# Designing a nanobody against a Paenibacillaceae transcriptional regulator

The target is a transcriptional regulator from Paenibacillaceae, possibly a single domain of it.

Target sequence: MTVILKPGVLDNLRNDMKMNDQEFSEFIGVSRSQLWRAKLPAVDKRFSLGKDFIAKVLAAFPNRTFEDIFFLDKVSHVCDKEISA

Starting nanobody, numbered sequentially along the chain: QVQLVETGGGLVQPGGSLRLSCAASGFTISDSLIGWARQVPGKGLEWVSYIFLGGYIYYQDSVKGRFTISRDNAKSTVYLQMNSLKPEDTAVYYCATLYDDEYYGGARVSWGQGTQVTVSS

Modelled complex:
Amino acid sequence: MTVILKPGVLDNLRNDMKMNDQEFSEFIGVSRSQLWRAKLPAVDKRFSLGKDFIAKVLAAFPNRTFEDIFFLDKVSHVCDKEISA
Amino acid sequence: QVQLVETGGGLVQPGGSLRLSCAASGFTISDSLIGWARQVPGKGLEWVSYIFLGGYIYYQDSVKGRFTISRDNAKSTVYLQMNSLKPEDTAVYYCATLYDDEYYGGARVSWGQGTQVTVSS
Repeated sequence: MTVILKPGVLDNLRNDMKMNDQEFSEFIGVSRSQLWRAKLPAVDKRFSLGKDFIAKVLAAFPNRTFEDIFFLDKVSHVCDKEISA
Repeated sequence: QVQLVETGGGLVQPGGSLRLSCAASGFTISDSLIGWARQVPGKGLEWVSYIFLGGYIYYQDSVKGRFTISRDNAKSTVYLQMNSLKPEDTAVYYCATLYDDEYYGGARVSWGQGTQVTVSS
């Protein structure tokens, strides 16, 4: 089961703060490259979204939960992992 | 290698208490989201509680005030104290954490084997 960003949530947070991508990446404490890679589809070879990125995002938004920002496969309620059909 | 081992499940009467333990190894538990999910019979898995960066804690509404999550970083152990148990708390309880896959650029979820909690008169 893989962690990905919920579509549009980080962009909405950035827009609410009236920041560009450079300012937003600095606010979170990640590089612009890391921010961009985390938004790629999980199948893209350049995709990168590790637990340090997750920790920094959640630390920057302490009123938000993991489930407010991130998505797990079958995330509605944690499921045994399985891959296949 | 991330490993999670749950203990402390059992049969208890309504209103009773249980304390679940999750022994973790292969990572530093304070650096990750770690917590408890449950598989209720006939339903999907649901998050019950977790501890995140800086000691932030989540509880689902149905367990607030009855369940308390805690951790002992020195023992690499996470606990779930379950009080005032109800029949609807009957489930298999799993410990879960995030880890970075060595070859994959994203975080994944690791699970324990689960421990059965049954609340029945």

Every structure and effect here comes from comparing computed models of the complex, and none is measured.

## The binder's CDR2 and CDR3 loops

Would the Tyr58Trp variant outcompete the starting design, the first template? Plausibly not; they look evenly matched. The substitution enlarges an aromatic side chain in CDR2, but neither design can be placed reliably on the target, so contacts offer no explanation. The template stays.

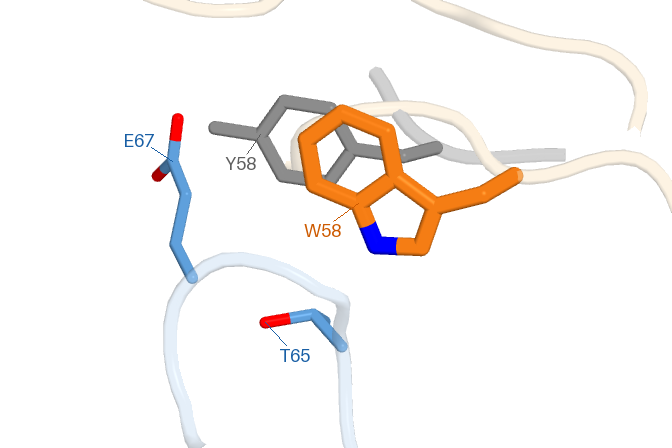
Tyr58Trp near target Thr65 and Glu67, with the old side chain gray, the new one orange and target residues blue. Dashes in these pictures mark polar contacts in a single prediction; the text counts only contacts that most of the models share.

Should we expect Tyr104Ile/Gly105Leu/Ala107Leu to boost binding? No, expect a decline. These substitutions put branched hydrophobic side chains into CDR3. The binding mode is uncertain both before and after, so the loss cannot be traced to any contact or single substitution. All three are dropped.

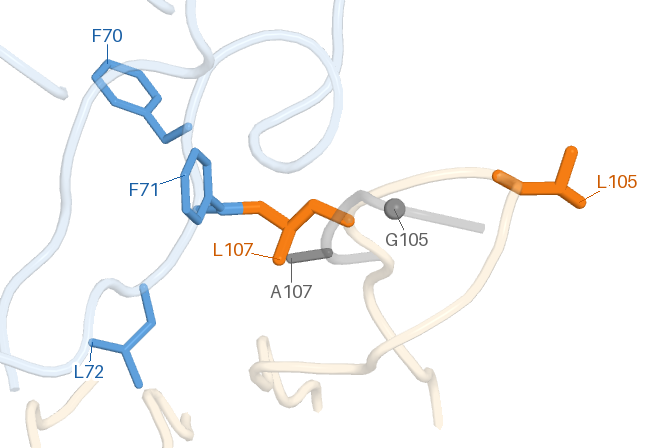
Ala107Leu and Gly105Leu near target Phe70, Phe71 and Leu72, with the old binder laid onto the new pose.

Does Gly106Val strengthen binding? Yes, it is predicted to. The previously unsettled binder now takes a defined position, with Val106 in CDR3 resting against target Thr2 and Phe47. Valine supplies nonpolar surface that glycine lacks and also restricts the backbone, and either effect could help. This variant becomes the template.

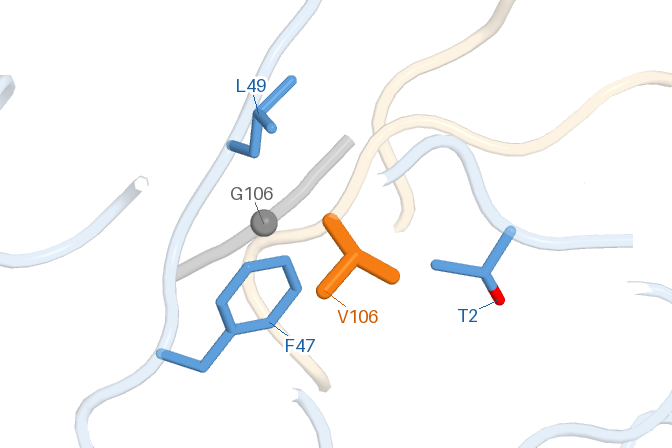
Gly106Val with target Thr2, Phe47 and Leu49.

Suppose Phe52Leu were introduced. What would happen to binding? It would likely improve greatly. In CDR2, Phe52 meets target Leu58, whereas Leu52 fits against Ala55, Leu58 and Ala59 on one face of a target helix. Binder Trp47 and Tyr50 also settle against target Phe66 and Leu58, respectively, and binder Ser32 gains a hydrogen bond to target Lys51, although the backbone of binder Gly105 loses its bond to target Ser48. The smaller side chain probably lets the helix seat more closely. Leu52 joins the template.

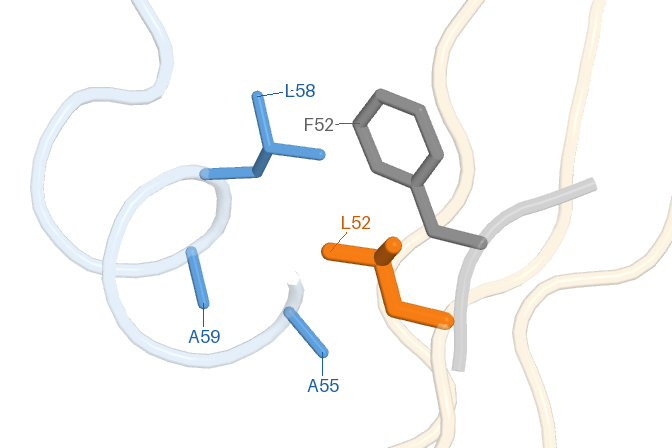
Phe52Leu with target Ala55, Leu58 and Ala59.

## CDR1 and the surroundings of target Lys51

Would the Ser32Asp variant outcompete the template? No, it would plausibly lose by a wide margin. The serine's hydrogen bond to target Lys51 gives way to a salt bridge and close contact with that lysine, but the backbone of binder Asp31 loses its own bond to it. The charge pair may not repay that loss and the cost of stripping water from a carboxylate. Ser32 stays.

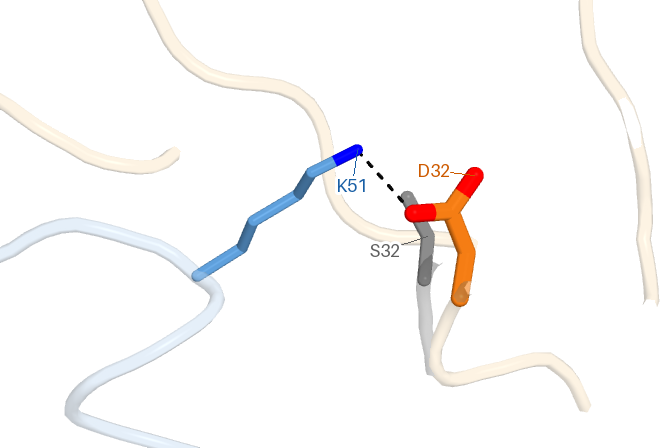
Ser32Asp beside target Lys51.

Should we expect a boost from Ser32Asn? No, expect weaker binding. Asparagine keeps the hydrogen bond to target Lys51, and binder Tyr58 gains contact with target Thr65, so the contacts do not explain the decline. The compact serine may simply fit more easily in this template, and it is retained.

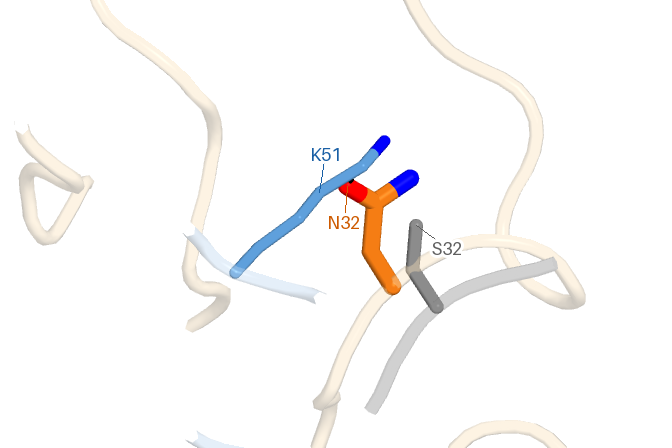
Ser32Asn beside target Lys51.

Does Asp31Gln strengthen binding? No, predicted binding gets weaker. Both residues hydrogen-bond to target Lys51 through the backbone, and binder Tyr58 again picks up target Thr65. No lost contact accounts for the result, and the template keeps Asp31.

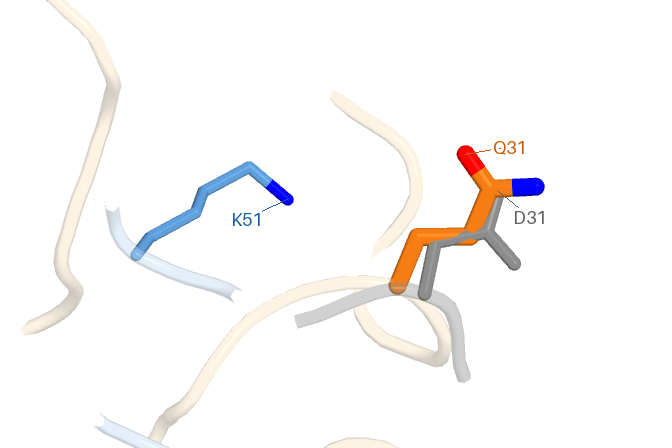
Asp31Gln beside target Lys51.

Suppose Ser32Lys/Tyr56His/Asp100Trp were introduced. How would binding respond? It would probably weaken sharply. In the template, Ser32 bonds to target Lys51, Asp100 in CDR3 lies against that lysine and bonds to its backbone, and Tyr56 in CDR2 leans on target Pro62. The variant has no dependable placement at all. Adding positive charge and bulk around a lysine is a plausible cause, but the substitutions are not tested separately. None is kept.

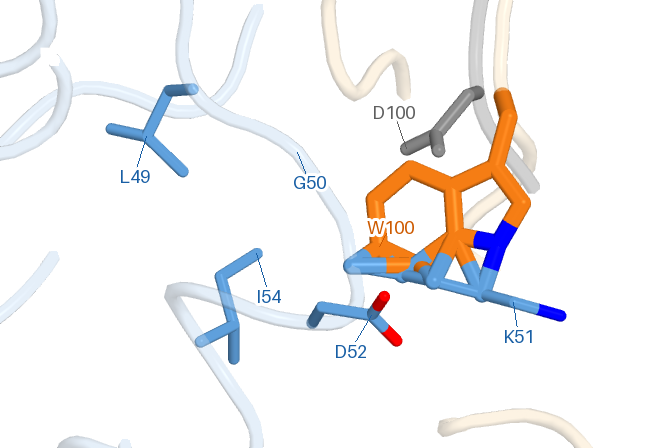
Asp100Trp with target Leu49, Gly50, Lys51, Asp52 and Ile54.

Would the Asp31Ile variant beat the template to the target? No, it would plausibly fall far behind. The backbone bond to target Lys51 disappears, and Ile31 finds no lasting contact. Further away, binder Trp47, Tyr50 and Leu52 lose their packing against target Phe66, Leu58 and Ala55, respectively. In exchange, binder Leu33 meets target Phe66 and binder Tyr50 bonds to its backbone. A CDR1 substitution thus appears to disturb the hydrophobic fit well beyond its own site. The template stands.

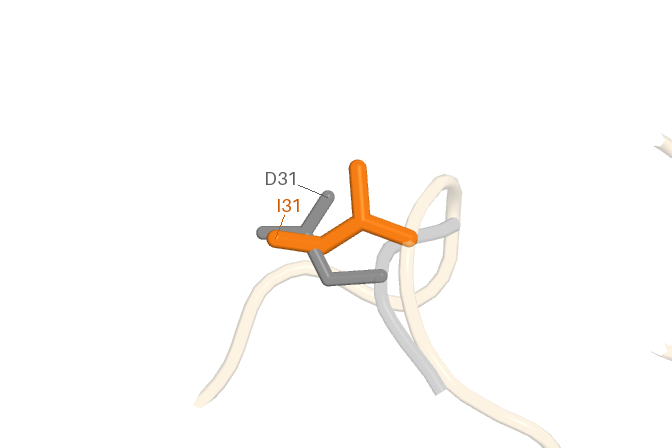
Asp31Ile, with the old binder laid onto the new pose and no target residue close enough to draw.

## CDR2 and the target from Ala55 to Glu67

Should we expect Asp31Gly/Leu52Phe/Leu53Met to improve binding? No, expect a steep decline. Gly31 keeps the backbone bond to target Lys51, and Met53 adds that lysine to the Ala55 contact that leucine makes. Phe52, however, exchanges target Ala55 and Ala59 for Ile54 while keeping Leu58.

The binder shifts, bringing its Leu33 to target Phe66 and its Tyr50 to target Glu67. It loses the Ser32 hydrogen bond and the Trp47 and Tyr50 packing that arrived with Phe52Leu. That earlier single substitution makes the restored phenylalanine the leading suspect, though its companions may contribute. The variant is set aside.

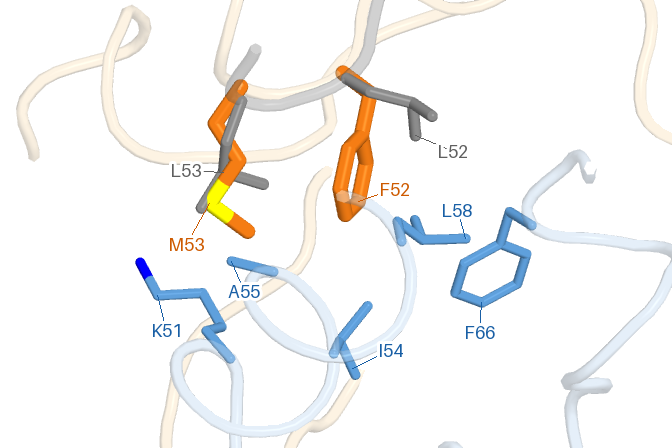
Leu52Phe and Leu53Met with target Lys51, Ile54, Ala55, Leu58 and Phe66, the old binder laid onto the new pose.

Does Tyr58Trp strengthen binding in the present template? No, modelled binding stays about the same. Tyrosine only grazes target Thr65, while tryptophan lies more fully against it. Covering more of this small, partly polar loop residue seems to be worth little, and the template is unchanged.

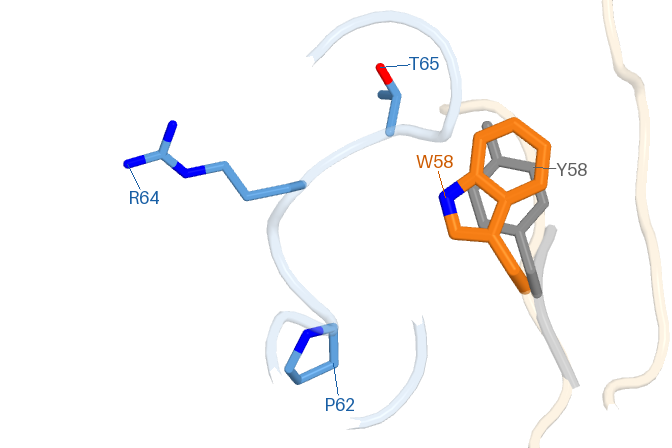
Tyr58Trp with target Pro62, Arg64 and Thr65.

Suppose Leu53Pro/Tyr56Gln/Tyr58Trp were introduced. What would happen to binding? It would likely improve. Pro53 preserves the contact with target Ala55 and may stiffen CDR2. Where Tyr56 leans on target Pro62, Gln56 lies against target Ala59 and hydrogen-bonds to its backbone, a task suited to a flexible side chain ending in an amide. Trp58 again covers target Thr65. Since Tyr58Trp alone changes little, the gain probably involves Pro53, Gln56 or the combination. All three enter the template.

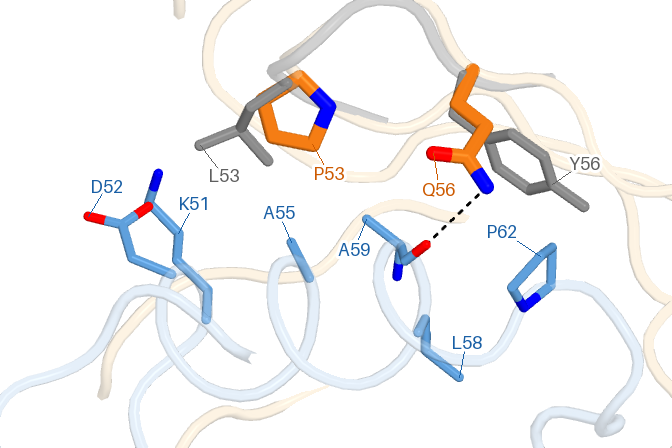
Tyr56Gln and Leu53Pro with target Lys51, Asp52, Ala55, Leu58, Ala59 and Pro62.

## The target's helices and N-terminal strand

Would the Leu98Gln variant outcompete this template? No, it would plausibly lose heavily. Leu98 in CDR3 sits against target Ile54, and with glutamine the model can no longer place the binder reliably. A polar amide is probably a poor partner for this nonpolar patch, where it would give up water without gaining hydrogen bonds. Leu98 stays.

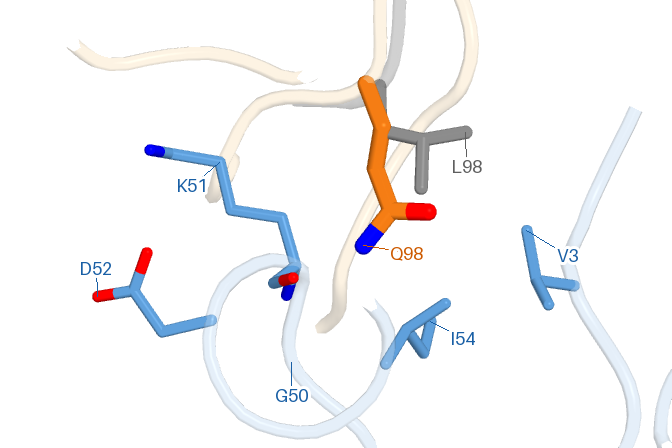
Leu98Gln laid onto the earlier design's pose, with target Val3, Gly50, Lys51, Asp52 and Ile54.

Should we expect Asp31Lys to boost binding? No, expect little change. The backbone bond to target Lys51 survives the charge reversal, while the backbone of binder Trp47 loses a bond to target Glu67. Negative charge therefore seems dispensable at position 31, at least in this template, and is a doubtful explanation for the glutamine and isoleucine results. Asp31 remains.

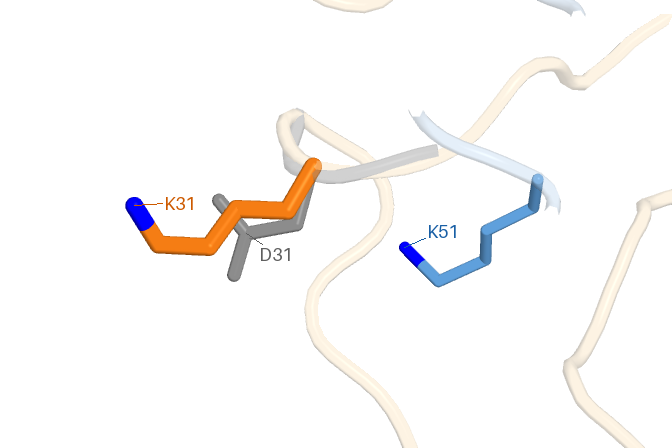
Asp31Lys beside target Lys51.

Does Tyr50Phe tighten binding? No, it is predicted to stay about the same. Either ring at this CDR2 position rests against target Leu58, which suggests that the ring does the work and the hydroxyl adds little. The template keeps Tyr50.

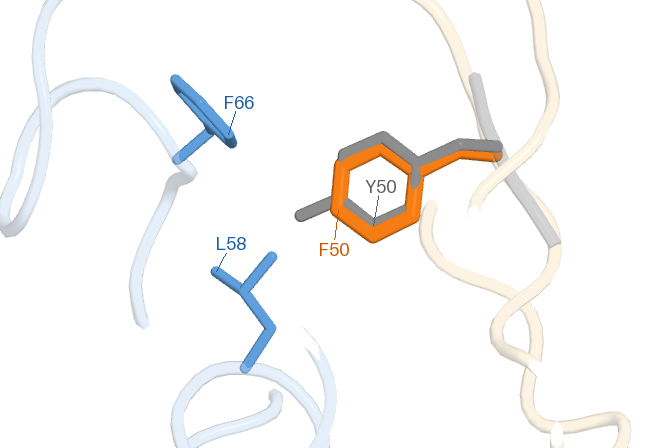
Tyr50Phe with target Leu58 and Phe66.

Suppose the binder carried Gln56Tyr/Tyr104His/Arg108Ile. What would become of its binding? It would probably weaken. Tyr56 returns to target Pro62, giving up the contact and backbone bond with Ala59. In CDR3, Ile108 cannot make the arginine's hydrogen bond to target Thr2 and only brushes Met1 and Thr2. His104 skims target Phe47, where tyrosine has no steady partner. The binder also shifts, and its Asp100 gains contact with target Gly50. The lost hydrogen bonds are plausible causes, but their shares cannot be separated. The variant is dropped.

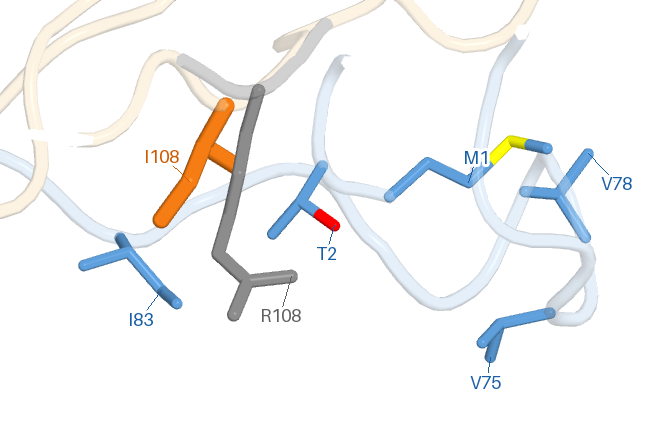
Arg108Ile with target Met1, Thr2, Val75, Val78 and Ile83.

Would the Ser32Asn/Trp58Tyr/Tyr99Ile variant outcompete the template? Plausibly not; the two look level. Asn32 keeps the hydrogen bond to target Lys51 and adds packing against it, while Tyr58 meets target Thr65 as tryptophan does. Position 99 in CDR3 hardly reaches target Lys51 with either side chain, and binder Leu98 gains contact with target Val3. Ser32Asn alone is unfavorable in an earlier template, so its companions or the newer CDR2 may offset its cost. The template stays.

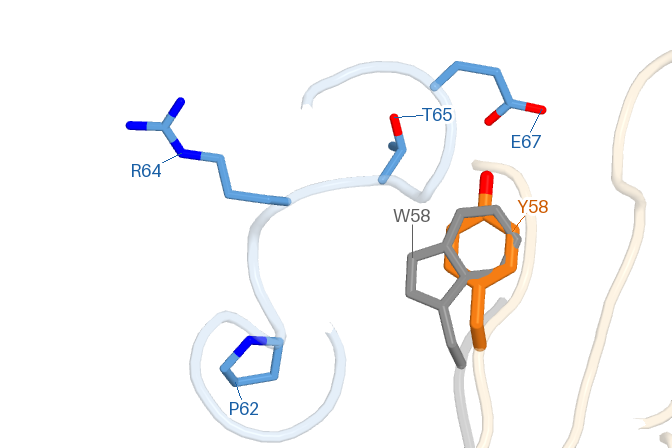
Trp58Tyr with target Pro62, Arg64, Thr65 and Glu67.

## The whole interface

The best design carries Phe52Leu/Leu53Pro/Tyr56Gln/Tyr58Trp/Gly106Val. It is predicted to bind far better than the starting nanobody, and its interface is modelled with confidence.

Its sequence: QVQLVETGGGLVQPGGSLRLSCAASGFTISDSLIGWARQVPGKGLEWVSYILPGGQIWYQDSVKGRFTISRDNAKSTVYLQMNSLKPEDTAVYYCATLYDDEYYGVARVSWGQGTQVTVSS

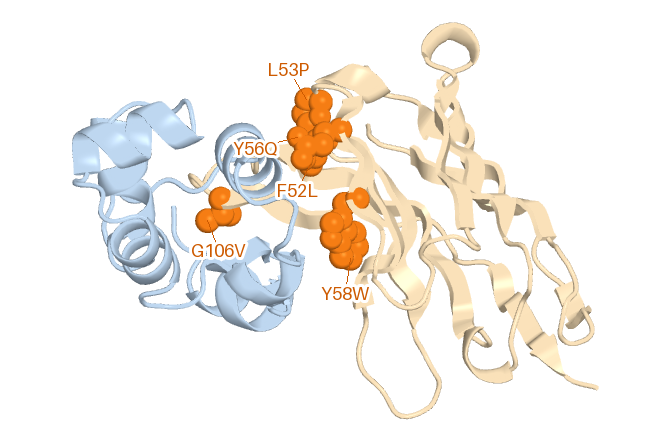
The final complex, with the target pale blue, the binder pale orange and the side chains that differ from the start as orange spheres.

Along the target helix bearing Ile54, Ala55, Leu58 and Ala59, the predictions favor closely fitting nonpolar side chains: leucine rather than phenylalanine at binder position 52, leucine rather than glutamine at 98, and either tyrosine or phenylalanine at 50. Framework Trp47 extends this surface to target Phe66. Binder Pro53 and Gln56 are favored as part of a set, with the glutamine reaching the backbone of target Ala59, while position 58 accepts tyrosine or tryptophan.

Near the target's N terminus, the models prefer valine to glycine at binder position 106, against target Thr2 and Phe47. The surrounding CDR3 pairs backbone to backbone with the target: Gly105 with target Leu49, Ala107 with target Val3 and Leu49, and Val109 with target Met1. Binder Arg108 bonds to target Thr2, and binder Val109 and Trp111 cover target Leu72, although none of these neighbors is tested alone.

Around target Lys51, the predictions favor keeping the hydrogen bonds from the backbone of binder residue 31, a small neutral Ser32 and Asp100. They argue against isoleucine or glutamine at 31, against the combinations that bring bulky hydrophobic residues to 100 or to 105 and 107, and against aspartate at 32, even though it forms a salt bridge.